Designing a nanobody against Machinavirus ParB

The site on the chromosome partitioning protein ParB from Machinavirus poses a mixed chemical problem. Its strands, helices and loops put hydrophobic side chains close to charged ones and to exposed backbone. A binder has to cover the greasy parts without leaving polar groups buried and unpaired.

The target sequence, which may be one domain of the protein, is: MGTYREGPESTVTHRSHDYSVDALLDIAERHSLVQIPVSRIEWILNETTLDDERVKNADTDYPIIVLHEGSLYIVLDGAHRLAKAVAEGRDTIAAKILVPANLPKPVR

The starting nanobody is: QVQLVESGGRLVQTGGSLRLSCAASGDISNISIMGWFRQAPGKEREFVAAIGRRGGRTYYADSVAGRFTISRDNAKNTVALQMNSLKPEDTAIYYCAAFGFSSSGSFYSYWGQGTQVTVSS

Structure prediction before any mutation:
Amino acid sequence: MGTYREGPESTVTHRSHDYSVDALLDIAERHSLVQIPVSRIEWILNETTLDDERVKNADTDYPIIVLHEGSLYIVLDGAHRLAKAVAEGRDTIAAKILVPANLPKPVR
Amino acid sequence: QVQLVESGGRLVQTGGSLRLSCAASGDISNISIMGWFRQAPGKEREFVAAIGRRGGRTYYADSVAGRFTISRDNAKNTVALQMNSLKPEDTAIYYCAAFGFSSSGSFYSYWGQGTQVTVSS
Repeated sequence: MGTYREGPESTVTHRSHDYSVDALLDIAERHSLVQIPVSRIEWILNETTLDDERVKNADTDYPIIVLHEGSLYIVLDGAHRLAKAVAEGRDTIAAKILVPANLPKPVR
Repeated sequence: QVQLVESGGRLVQTGGSLRLSCAASGDISNISIMGWFRQAPGKEREFVAAIGRRGGRTYYADSVAGRFTISRDNAKNTVALQMNSLKPEDTAIYYCAAFGFSSSGSFYSYWGQGTQVTVSS
């Protein structure tokens, strides 16, 4: 019986390196929960098509993961949760904010 | 994987103009937006301009609005930044970047190696 390999682990790509979402969540667990203005991070969603049902079912009780790099705030995890918050007209969303030094070892 | 290659950076005088180009190659299926960021010595990387892949909507930092114009050529998967009325404060390494989300919501960002723009007084 040959080894079965499932598809790729859930990952995000930043600056051409891949990071495990599970590793990001582990690191973010140690960070404080903050409220961040939606206006600071929604810019990418204007150009993104997300699954409407997943947006509808997203649970905004779970904080999104945001990378703060220079003048840029990037949603690394939680695009559907952010889209739901935007659709609800919320001014802020709960987040864990990381800086580049916080990023885990890339998986690739 | 997506590879981005910038070109066009050089020395120009205050008040001059310069056009940067960025070519994208590889699997661009999840790329929603392409743009330009810059980093001057001793400063943090900052947003300059971006353009949406589908709708062509453009975004500009306040510091460059009215002076810079971003455009794209979808047939060649390239993005260009036309920079007019250049100031010494525009001196920086300019990076092309591409961002997107997969259908499952995974984030992607890809960045080029950068091209140097120097604006002399």

Residues are numbered sequentially along each chain, not by an antibody scheme. All structures and outcomes here come from computation, and no affinity has been measured.

In the starting model, the binder's CDR3 runs along target residues T11 to S16, pairing backbone with backbone. CDR1 and CDR2 lie near target E47, and framework residues F37 and W111 rest against target L72.

The first candidate carries R57Y in CDR2, which is predicted to be neutral. The arginine only grazes target N46 and E47, whereas the tyrosine lies against N46. Binder R53 and R54 gain backbone hydrogen bonds to E47, while binder Y59 loses its hydrogen bond to that residue. These changes appear to cancel, and the starting design stays.

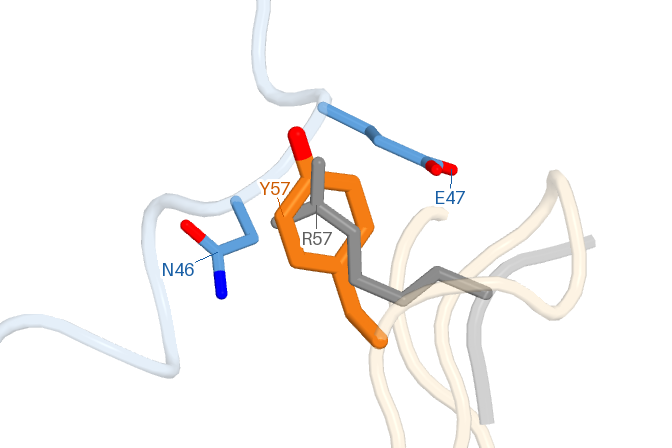
Binder edit R57Y near target N46 and E47, with the old side chain in gray, the new one in orange and target residues in blue. Here and below, any dashes link polar atoms that lie close in one sampled model; the text follows the consensus of the predictions, so the two can differ.

The next candidate combines S104Y and F107L in CDR3, and the modelled interaction gets stronger. Binder S104 offers a backbone hydrogen bond to target R54, while the tyrosine spreads over that arginine and target G7 and P8. At 107, leucine gives up the phenylalanine's contact with target V12 but still meets I74 and L76, and it adds backbone pairing with L76 to the existing pairing with T13. Binder G105 now bonds to the backbone of target G78 and A79, and binder S106 to target D77. The loop seems to seat more closely, though this comparison cannot divide the credit. Both edits are carried forward.

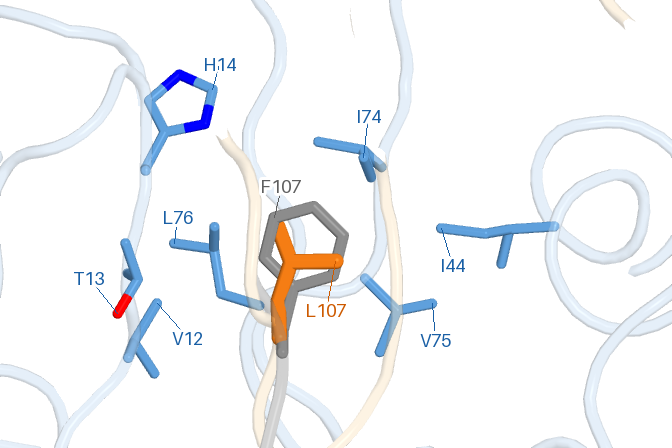
Binder edit F107L, with target V12, T13, I74 and L76 among the residues drawn.

With R54H in the binder's CDR2, the model sees no real change. The arginine is only in passing contact with target T49. Histidine rests against target E47 and makes a backbone hydrogen bond to it, but binder Y59 again loses its bond to E47, and binder L107 loses contact with target I74. This looks like an even trade, and the edit is not kept.

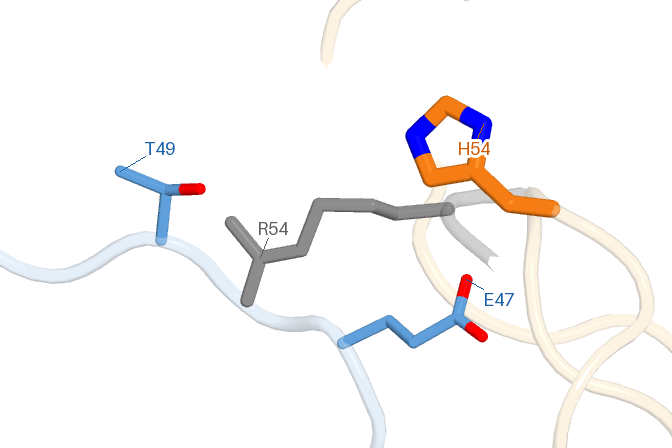
Binder edit R54H beside target E47 and T49.

Y104H is computed to make little difference against the best design so far. Where tyrosine covers target G7, P8 and R54, histidine only brushes E6, S10, R54, D77 and H80. The tyrosine's packing therefore seems dispensable, at least with another ring in its place. Y104 stays.

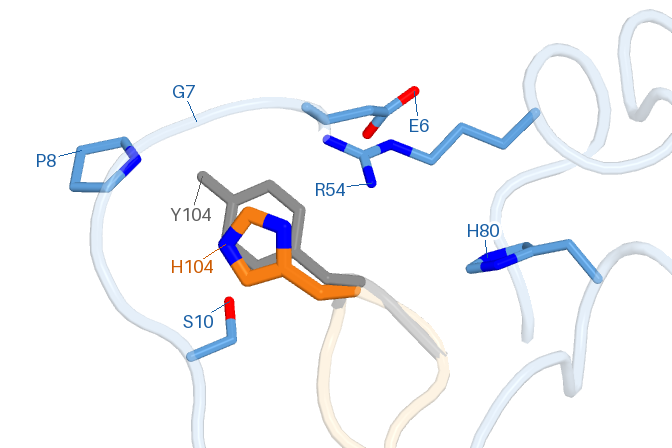
Binder edit Y104H among target E6, G7, P8, S10, R54 and H80.

A candidate with Y104S and L107N is far less likely to bind, by the model. It yields no reliable bound arrangement, so there are no new contacts to read. Serine at 104 is present in the starting design, which casts suspicion on the asparagine: a polar amide is a poor match for target I74 and L76, where the leucine sits. Neither edit is tested alone, and both are dropped.

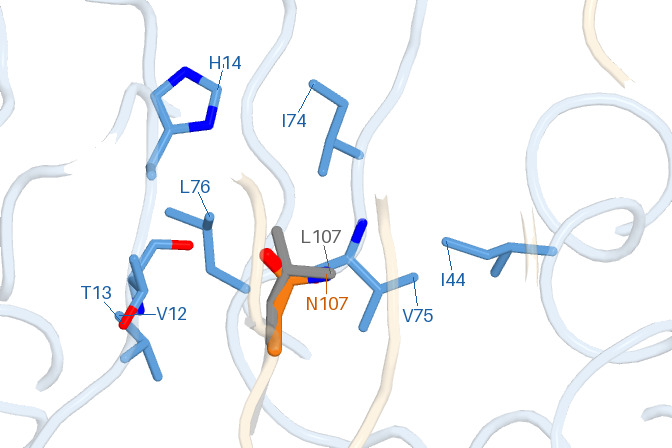
Binder edit L107N, shown with target T13, I74, V75 and L76.

S32K in CDR1 is predicted to be deleterious. In the best design so far, the serine hydrogen-bonds to target T48. Lysine touches T48 without that bond, and the binder also loses the F101 contact with T48 and the Y59 bond to target E47. Despite the acidic E47 nearby, the lysine forms no salt bridge, and a short hydroxyl side chain probably fits better. The serine is retained.

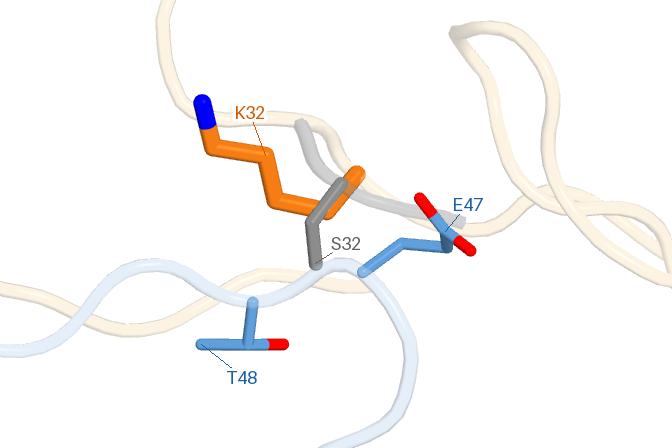
Binder edit S32K next to target E47 and T48.

The CDR3 edit S106R is predicted to stabilize the complex. Serine hydrogen-bonds to target D77, and arginine turns this into a salt bridge. It also bonds to target S10 and the backbone of E6 and P8, and lies against V12 and V21. Arginine plausibly suits this spot because its hydrocarbon stem can cover the valines while its charged tip donates hydrogen bonds in several directions. This candidate becomes the best design so far.

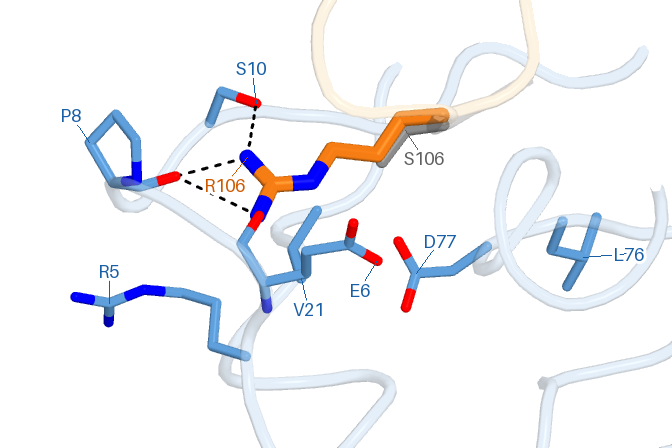
Binder edit S106R with target E6, P8, S10, V21 and D77.

Together, S32A and L107I are computed to be strongly unfavorable. Alanine cannot make the serine's hydrogen bond to target T48 and hardly reaches E47. Isoleucine meets target I44 and V75 instead of I74 and L76, and the backbone pairing with T13 and L76 disappears. Binder F99 also comes away from target W43 and I44. Branching next to the backbone may keep isoleucine from sitting as leucine does, but the alanine could share the blame. Neither edit is kept.

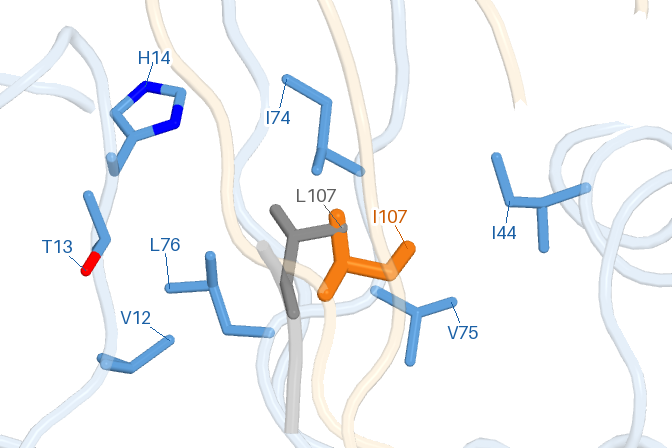
Binder edit L107I, with target T13, I44, I74, V75 and L76 among the residues drawn.

Restoring the original phenylalanine with L107F makes the modelled interaction much weaker. The ring touches more of the target, adding H14 and V75 to I74 and L76, yet only the backbone pairing with T13 survives and that with L76 is lost. Binder S32 also loses its bond to target T48. The likely reading is that the bulkier ring holds the loop away from its backbone partner. This single edit shows that the model prefers leucine in the current loop, and L107 stays.

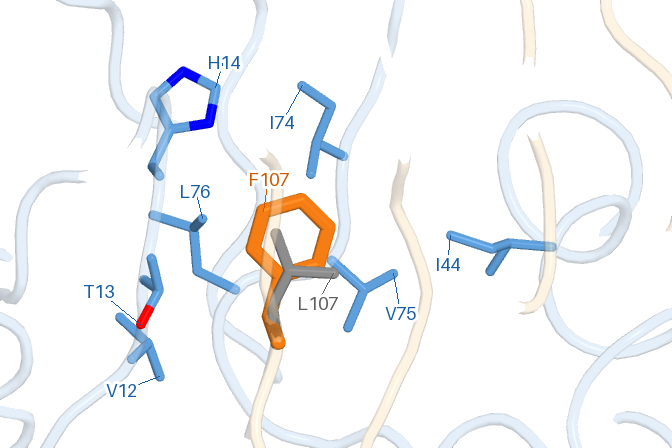
Binder edit L107F amid target T13, H14, I74, V75 and L76.

F101Y, also in CDR3, is predicted to be beneficial. Tyrosine keeps the phenylalanine's contacts with target I44, T48, V75 and A79, and adds a hydrogen bond to the backbone of V75. Elsewhere, binder R57 gains a salt bridge with target E47, while binder Y59 leaves target N46. The added hydroxyl probably helps by satisfying a backbone group at no cost to the ring's packing. The edit joins the best design so far.

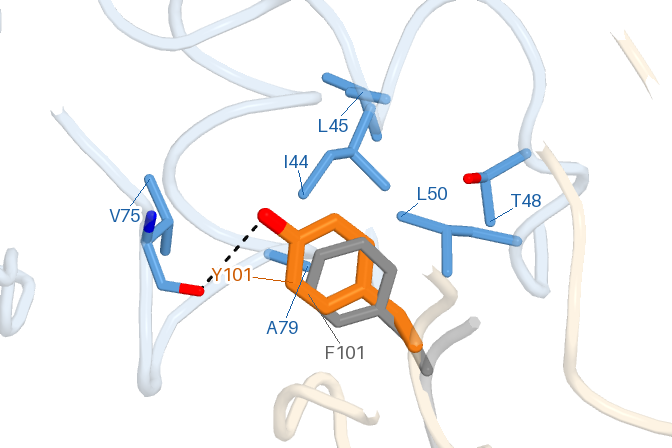
Binder edit F101Y with target I44, T48, V75 and A79.

Pairing N30S in CDR1 with Y108R in CDR3 comes out as neutral in the prediction. Neither residue at 30 has a lasting contact with the target. Binder Y108 only skims target T13, whereas arginine forms a salt bridge with E9 and bonds to the backbone of T11. Against these gains, binder Y101 loses its bond to target V75 and binder R106 its bond to target P8. The pair is not adopted.

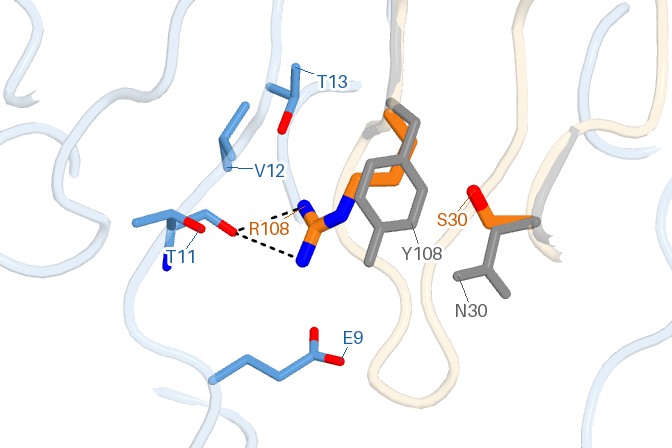
Binder edit Y108R, made together with N30S, near target E9, T11, V12 and T13.

G100N in CDR3 is predicted to destabilize the complex severely. The glycine lightly touches target I44 and the asparagine lightly touches T48, so the direct contacts explain little. Binder S32, however, loses its hold on target E47 and T48. Glycine may provide a backbone shape or clearance that the neighboring loops need, and it is retained.

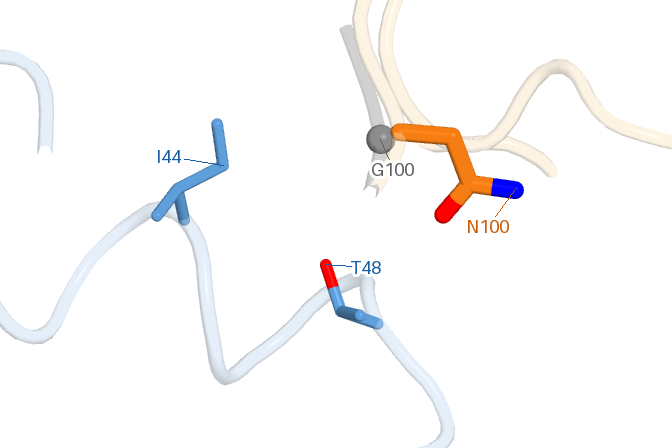
Binder edit G100N beside target I44 and T48.

The model also finds G52R in CDR2 much less likely to bind. Glycine makes only slight contact with target E47, while arginine bonds to the backbone of target E42 and L45 and leans on W43. Yet binder S32 is displaced from target E47 and T48 toward N46. The long side chain seems to win its contacts by disturbing the surrounding fit, and G52 stays.

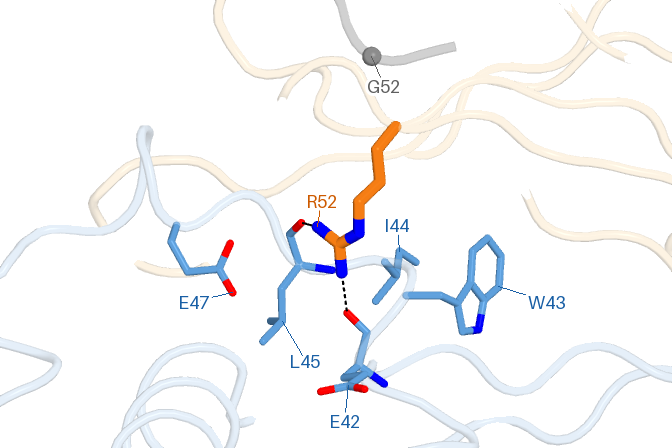
Binder edit G52R with target E42, W43, L45 and E47.

Y108R on its own leaves the modelled interaction about as strong as before. The arginine again replaces a faint contact with target T13 by a salt bridge to E9 and a bond to the backbone of T11. The bonds from binder Y101 to target V75 and from binder R106 to target P8 are again lost. The new charge pair apparently only offsets what it disrupts, so the tyrosine remains.

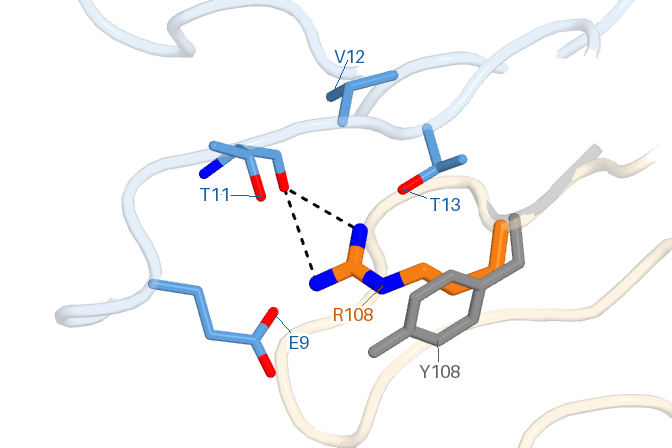
Binder edit Y108R near target E9, T11 and T13.

N30S alone is computed to be neutral. Neither asparagine nor serine engages the target steadily, which fits a position outside the working interface. The best design so far is unchanged.

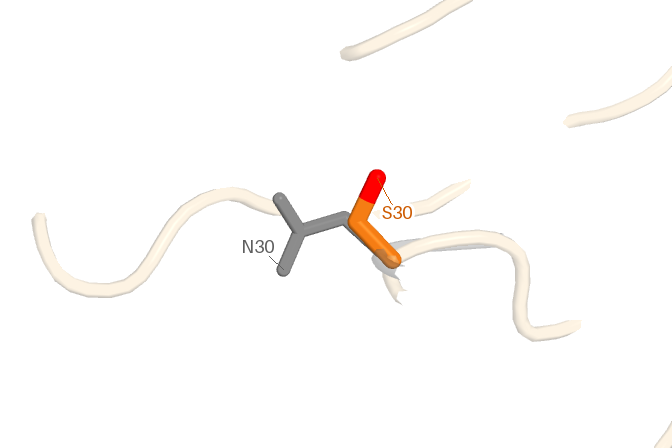
Binder edit N30S, with no target residue close enough to be drawn.

Y59K in CDR2 is predicted to be highly deleterious. Tyrosine lies against target E47 and hydrogen-bonds to it, but the lysine ends up at target L72. The binder's R57 salt bridge to E47 goes too, as do the framework contacts of E44 and R45 with target G70 and S71, suggesting a shifted pose. Earlier candidates lose the Y59 hydrogen bond without a net penalty, so the ring's shape and packing may matter more than its hydroxyl. The edit is rejected.

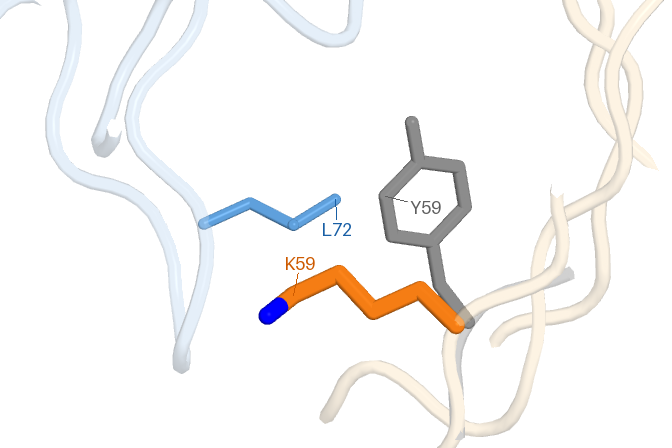
Binder edit Y59K with target L72, the old binder laid onto the new pose.

The best design overall carries F101Y, S104Y, S106R and F107L, all in CDR3. It is predicted to be far more favorable than the start, and its interface is modelled with confidence.

Its sequence is: QVQLVESGGRLVQTGGSLRLSCAASGDISNISIMGWFRQAPGKEREFVAAIGRRGGRTYYADSVAGRFTISRDNAKNTVALQMNSLKPEDTAIYYCAAFGYSSYGRLYSYWGQGTQVTVSS

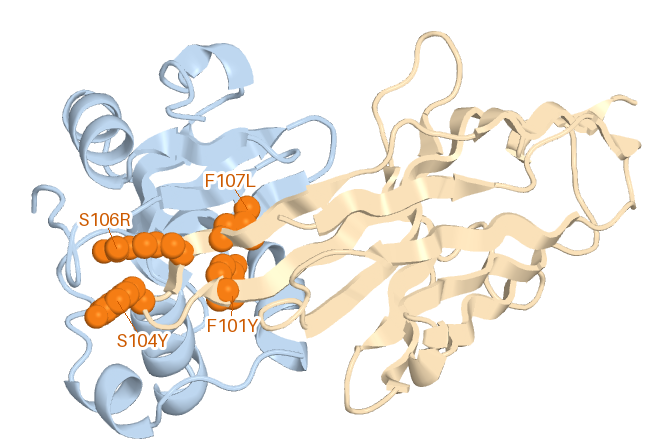
The whole final complex, with the target in pale blue, the binder in pale orange and the side chains that differ from the start as orange spheres.

For this target, the predictions favor a CDR3 that pairs closely with exposed backbone, through binder G105, L107 and S109. Its side chains should include leucine at 107 against target I74 and L76, arginine at 106 to reach target D77 and the nearby backbone, and tyrosine at 101 to cover target I44 and A79 while bonding to V75. Position 104 accepts tyrosine or histidine. Around target E47 and T48, the model favors serine at binder 32, tyrosine at 59, and the glycines at 52 and 100. The substitutions tried at binder 30, 54, 57 and 108 make little predicted difference.

The predictions argue against phenylalanine at 107 and, less certainly, isoleucine or asparagine there. They also disfavor lysine at 32 or 59 and the larger residues tried in place of those glycines. In these models, an extra contact or salt bridge tends to pay only when the backbone pairing and neighboring contacts survive it.